Biochemist: The target is a tail fiber assembly protein from Bacillus sp. B-jedd: MIAHKYDTKTGAWMPGEELQLKEGQEVPKGFTNKPIPQPNWKPVFINGAWVETATEEEKNPALPPPALSEVEQLRLENEALRQRDAKMQDDINFILEAIGG
The starting design is a 93-residue minibinder: GGSSLSNRTAEVTLYFGDDDDDDDEESITYLIPLNVDVASKLKKMATKASPKVPIEVTFPEGVDVDAIAERIKSSDIEIDEGSDPNTLYLKRR

Co-folded model of the target and the binder:
Amino acid sequence: MIAHKYDTKTGAWMPGEELQLKEGQEVPKGFTNKPIPQPNWKPVFINGAWVETATEEEKNPALPPPALSEVEQLRLENEALRQRDAKMQDDINFILEAIGG
Amino acid sequence: GGSSLSNRTAEVTLYFGDDDDDDDEESITYLIPLNVDVASKLKKMATKASPKVPIEVTFPEGVDVDAIAERIKSSDIEIDEGSDPNTLYLKRR
């Protein structure tokens, strides 16, 4: 069984510090075997349950500080959508009409 | 609401247990949203994980995985790329 670590003062999830427990092992203080809801942003263990505490602004930052990946991800998504549209309709139809005309 | 980046996640799997004993192997998978600083979160996770706990990260199509890997880079973290360009393997040194 996999137990999750949380900060004993705040309840904040501590990712990466999970503990594998064998059958019969008690869950140590500061750990819980209750699963974290997915997807997650900022889960906090409060009163025996996981609570998502991220605000809407934290979930959707206006200008997140990614490793260049956010701007590139938006560019790649735009490229993929344009390619799908063009492939489905216009490139084939345009080529056929250009040949026929 | 339903934009592709605001709803897309990285699948992050931590593998526990002895490589020689399949009965004791366990894994846990998290879904980490891509519309936040995912590289920073992965770096924190890999830095805190035990060297005996490899981490597999799978990104959806259209993600610049090389840029993310560059941001994760650290003297404390090994990064391996598999044959699948959308997957990274992280392990603390």
Where do they meet?

Structural biologist: Binder strand 2, including Y30 and L31, runs past target I2, H4, W13 and Q38 to W41. Binder F16 touches target I2, E18 and Q20, while binder helix 1 meets target P15 to E17. All structures and effects here come from prediction, not measurement. Each trial modifies the parent sequence, the best so far, and only an improvement replaces it.

Biochemist: Is L31->F with A39->V and D64->N a predicted upgrade or downgrade for binding?

Structural biologist: A downgrade. Binder F31 still touches target Q38 and P39 but loses leucine's backbone pairing with target N40, and the binder shifts. The ring may fit poorly, though the other substitutions could contribute.

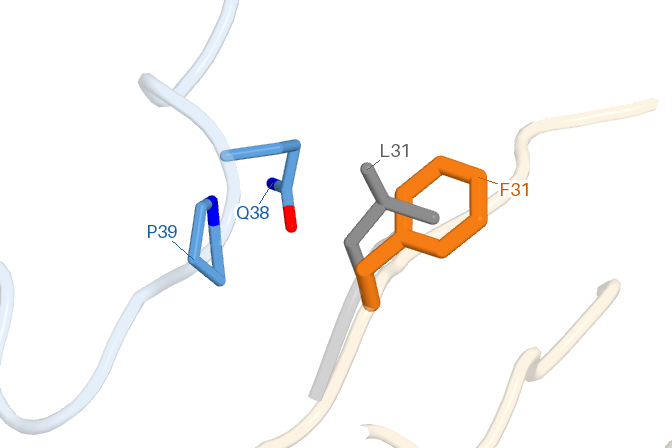
L31->F beside target Q38 and P39, with the old side chain gray, the new one orange and target residues blue. Each close-up shows one of several predicted models, with close polar atoms joined by dashes; the text follows the consensus of the predictions, so the two can differ.

Biochemist: Is S6->Y with K44->R bad news for modelled binding?

Structural biologist: No, good news, and this becomes the parent sequence. Serine only grazes target N60, whereas tyrosine rests against target N60 and P61 and hydrogen-bonds to the latter's backbone. Aromatic rings often suit proline. Binder R44 also begins to brush target P15 and the pose moves, so neither substitution takes sole credit.

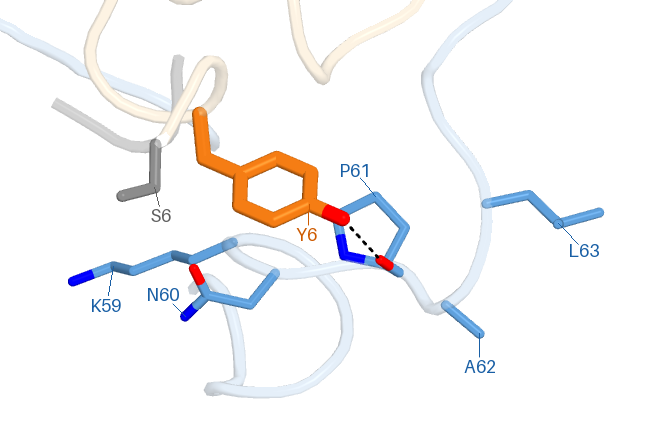
S6->Y near target N60 and P61.

Biochemist: True or false: L5->A, L14->Y and I32->F would outperform the parent sequence.

Structural biologist: False, they are predicted to underperform badly. Alanine gives up leucine's hydrophobic contact with target L76, while binder F32 keeps target W13. Binder Y14 gains a hydrogen bond to target G16, but binder D24 and E26 lose theirs to target Q20, which may cost more.

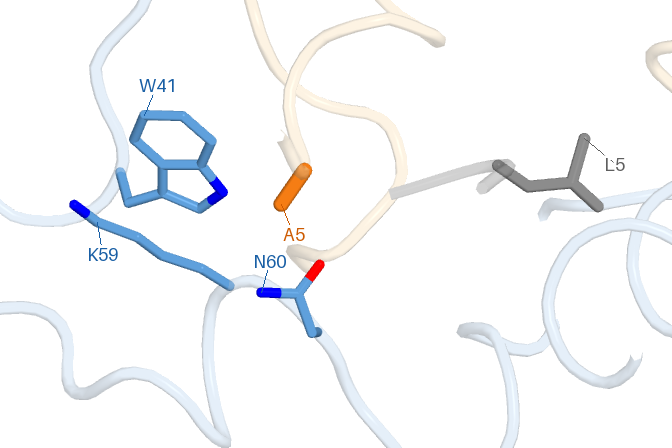
L5->A with target W41, K59 and N60, the old binder overlaid on the new pose.

Biochemist: Do F16->W, L34->Y and V36->L make an upgrade or a downgrade?

Structural biologist: A large predicted downgrade. Binder W16 keeps phenylalanine's partners and L36 adds target E58, but Y34 has no lasting contact. Binder I28 and I32 lose their hold on target I2, H4 and W13, suggesting the extra bulk unsettles strand 2.

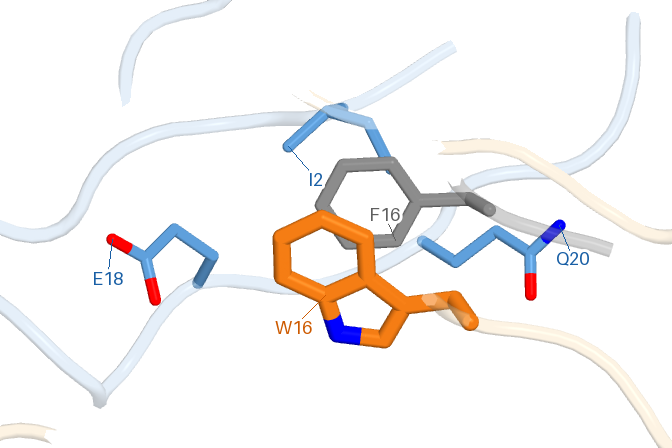
F16->W among target I2, E18 and Q20.

Biochemist: Would Y6->D with I72->L be bad news?

Structural biologist: Yes, predicted binding falls. Short, charged aspartate loses the ring's contacts with target N60 and P61, and the pose changes. Binder position 72 makes no steady contact either way, so the missing tyrosine is the likelier cause.

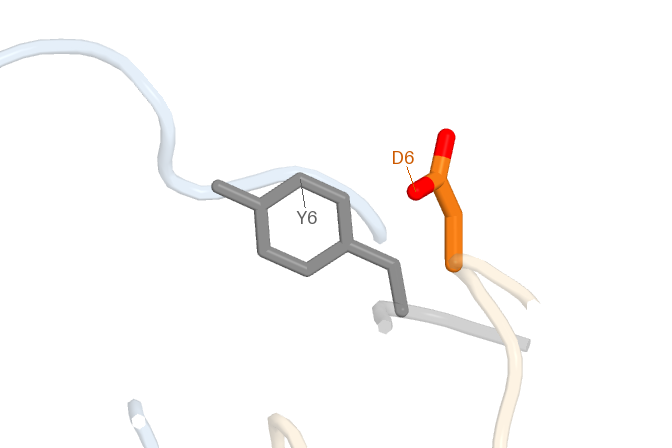
Y6->D, the old binder overlaid on the new pose, with no target residue close enough to draw.

Biochemist: True or false: S27->E, I32->V and I68->M would beat the parent sequence.

Structural biologist: False, the two roughly tie in the prediction, so the parent sequence stays. The shorter valine loses target W13, methionine settles against target A67, and position 27 drops a faint contact with target I2. These changes may cancel, or each may matter little.

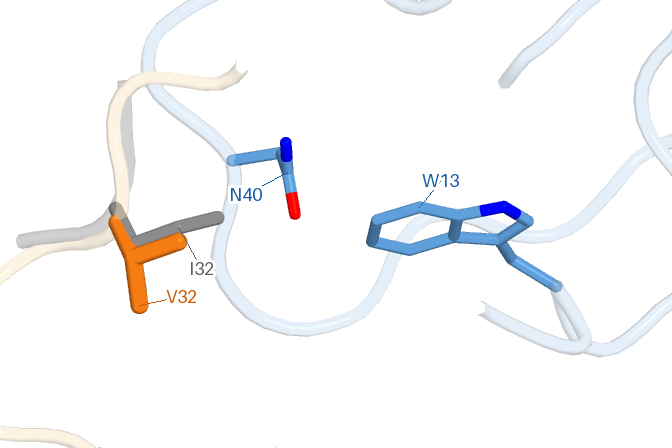
I32->V near target W13 and N40.

Biochemist: Upgrade or downgrade for D19->E, K41->R and E70->R?

Structural biologist: A predicted upgrade, and all three are carried forward. Binder R41 keeps lysine's hydrogen bond to the backbone of target W41, adds one to target N40 and lies against target W13. Arginine's flat guanidinium can donate several hydrogen bonds while covering a ring. Binder R44 also gains a bond to target P15's backbone. Positions 19 and 70 make no steady contact, so R41 is the likeliest contributor, though it is not isolated.

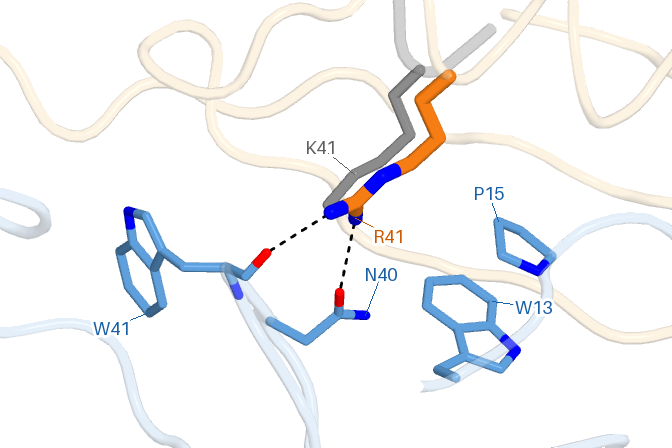
K41->R among target W13, N40 and W41.

Biochemist: Is A49->F with D64->S bad news?

Structural biologist: Yes, very bad for predicted binding. Phenylalanine trades alanine's backbone pairing with target G16 for side-chain contact with target G16 and E18. Serine loses aspartate's backbone pairing with target A67. The binder moves and its R8 loses a salt bridge to target E72. Both backbone anchors may matter.

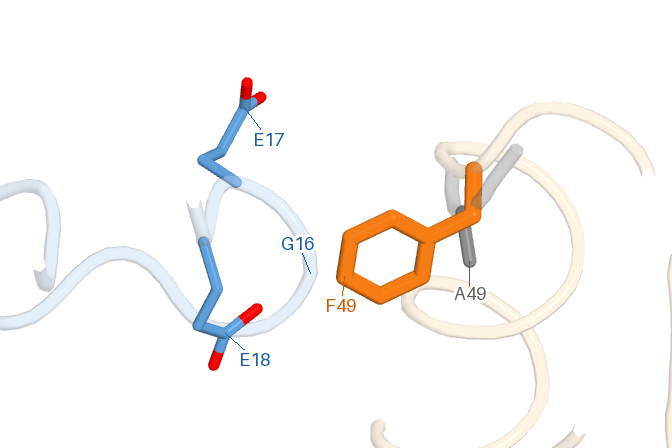
A49->F beside target G16, E17 and E18, the old binder overlaid on the new pose.

Biochemist: True or false: L5->I with K48->R would outperform the parent sequence.

Structural biologist: False, it is expected to underperform. Binder R48 keeps lysine's contacts and adds a salt bridge to target E17. However, position 5 moves from grazing target L76 and E79 to touching target P39, and binder R8 loses target E72. A displaced N-terminal loop may outweigh the new charge pair.

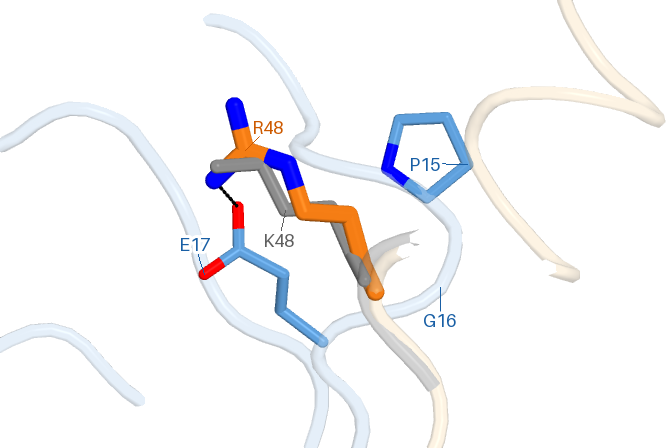
K48->R beside target P15, G16 and E17.

Biochemist: Are Y6->F, L31->A and P33->S an upgrade or a downgrade?

Structural biologist: A steep predicted downgrade, with no reliable placement of the binder. In the parent sequence, Y6 now rests on target P64, P65 and L76, while L31 and P33 cover target Q38 to W41. Phenylalanine retains a ring, so I suspect the nonpolar surface removed from strand 2.

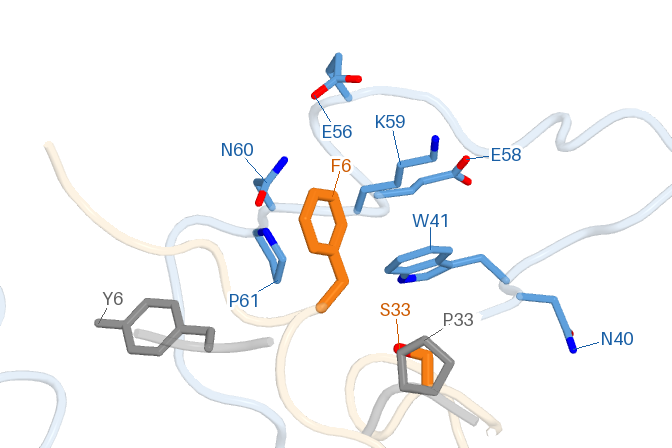
Y6->F and P33->S with target N40, W41 and P61, the variant overlaid on the earlier pose.

Biochemist: Is N7->W with M45->H bad news?

Structural biologist: Yes, modelled binding drops sharply and the pose becomes uncertain. Flexible, nonpolar methionine fits against target W13, P15 and G16, which may suit polar histidine poorly. Tryptophan also adds bulk where asparagine only skims target K59 and N60, so either could be responsible.

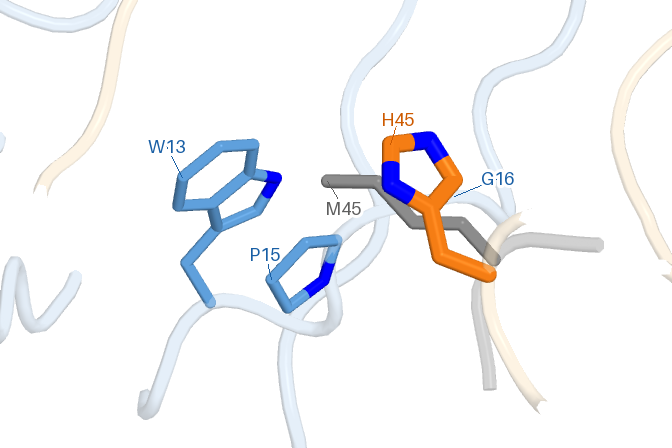
M45->H beside target W13, P15 and G16.

Biochemist: True or false: V36->N with R44->Q would come out ahead.

Structural biologist: False, it falls far behind in the prediction. Neutral glutamine still touches target P15 but loses arginine's hydrogen bond there and its salt bridge to target E17. Position 36 leaves target W41 for P61, and the binder shifts. Losing both a charge pair and a hydrophobic contact plausibly explains it.

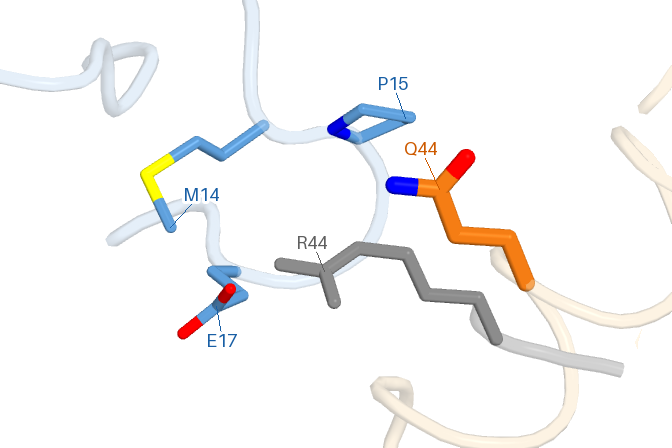
R44->Q near target P15 and E17.

Biochemist: Upgrade or downgrade for Y30->H with R44->K?

Structural biologist: A large computed downgrade. Histidine retains contact with target W13 and hydrogen-bonds to target E18 and Q38, but loses tyrosine's contact with target H4. Lysine merely brushes target P15, without arginine's hydrogen bond or salt bridge, so positive charge alone appears unable to preserve them.

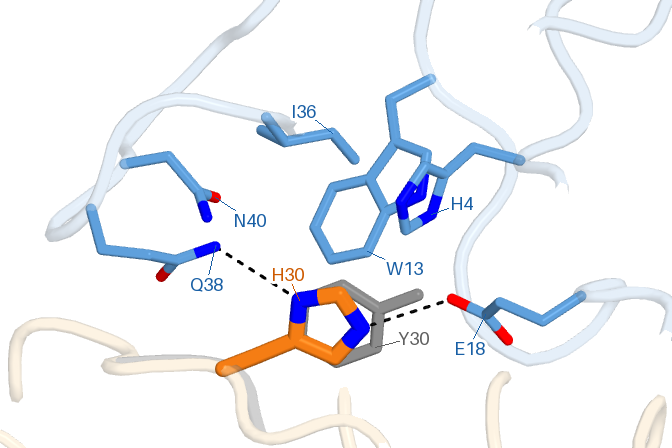
Y30->H among target H4, W13, E18 and Q38.

Biochemist: Would F16->M, L34->Y and R41->W be bad news?

Structural biologist: Yes, predicted binding is much poorer, and no dependable pose emerges. Methionine removes the ring against target I2, E18 and Q20, tyrosine enlarges the residue at target P65, and tryptophan cannot copy arginine's set of hydrogen bonds. Their effects cannot be separated.

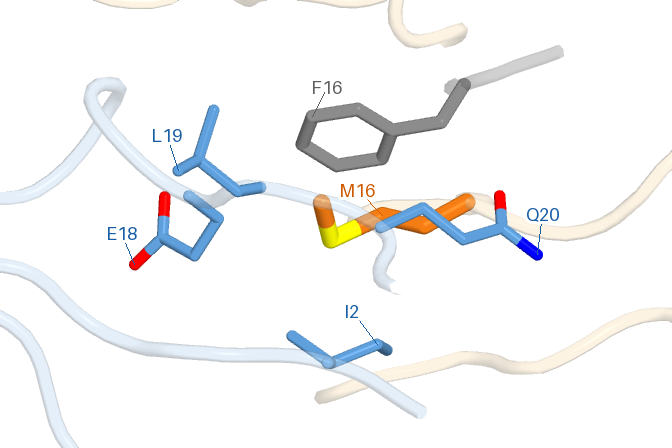
F16->M near target I2, E18 and Q20.

Biochemist: True or false: D24->N, L31->I and L34->Y would outperform the parent sequence.

Structural biologist: False, they are predicted to underperform. Binder N24 and I31 preserve their predecessors' contacts, but Y34 loses target P65. The pose shifts, and binder G62 and D64 lose backbone pairing with target S69 and A67. Every trial containing Y34 fares poorly, though always alongside other substitutions.

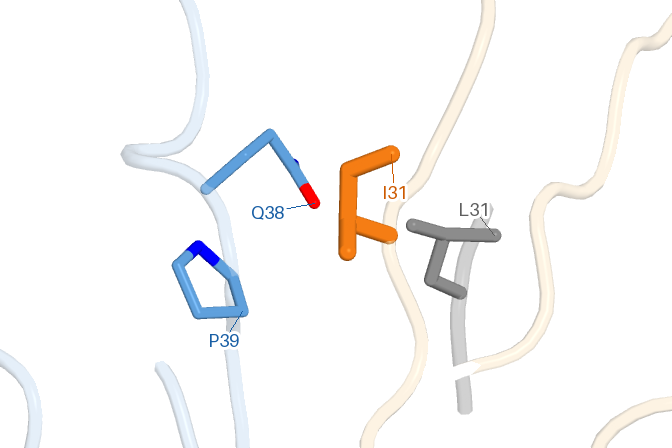
L31->I beside target Q38 and P39.

Biochemist: Do Y6->G, I28->V and G62->P give an upgrade or a downgrade?

Structural biologist: A severe predicted downgrade, leaving the binder's position unresolved. Glycine removes the ring at target P64, P65 and L76, and valine shortens the side chain facing target I2 and H4. Proline lacks the backbone NH that glycine can offer target S69. Any could contribute.

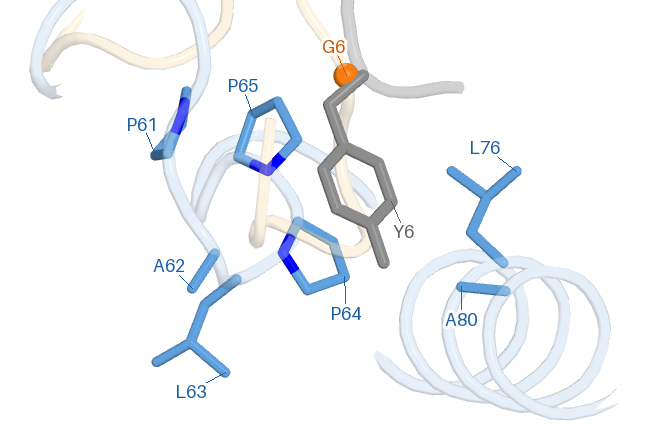
Y6->G near target P64, P65 and L76, the variant overlaid on the earlier pose.

Biochemist: Which design is best overall?

Structural biologist: The one carrying S6->Y, D19->E, K41->R, K44->R and E70->R, which has a confidently modelled interface and far better predicted binding than the start: GGSSLYNRTAEVTLYFGDEDDDDDEESITYLIPLNVDVASRLKRMATKASPKVPIEVTFPEGVDVDAIARRIKSSDIEIDEGSDPNTLYLKRR

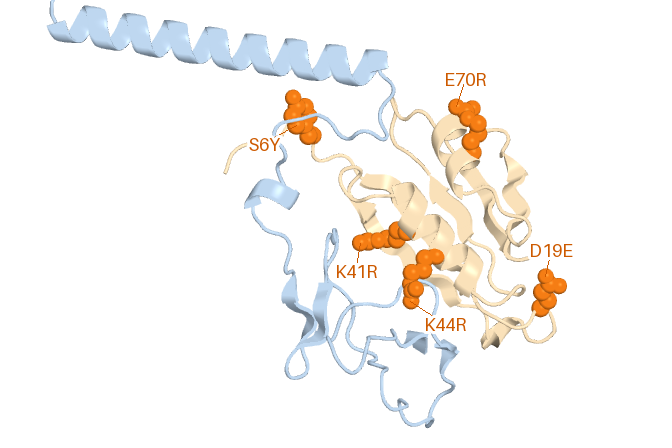
The whole final complex, target pale blue and binder pale orange, with side chains that differ from the start as orange spheres.

Biochemist: What does this target want from a binder?

Structural biologist: The predictions favor aromatic rings at binder 6, against target prolines and L76, at 16, by target I2, and at 30, where tyrosine hydrogen-bonds to target H4 and E18. They favor arginine at binder 41 for target W13, N40 and W41, at 44 for target P15 and E17, and at 8 for target E72. Nonpolar I28, L31, P33, L34, V36 and M45 supply the binder's packing, while its L31, A49, G62 and D64 pair with the target's backbone.

Because substitutions come in groups, individual preferences remain inferences. The predictions disfavor stripping away those rings, making the nonpolar contacts polar, replacing arginine at 41 or 44, adding bulk at 34 or 49, and putting proline at 62.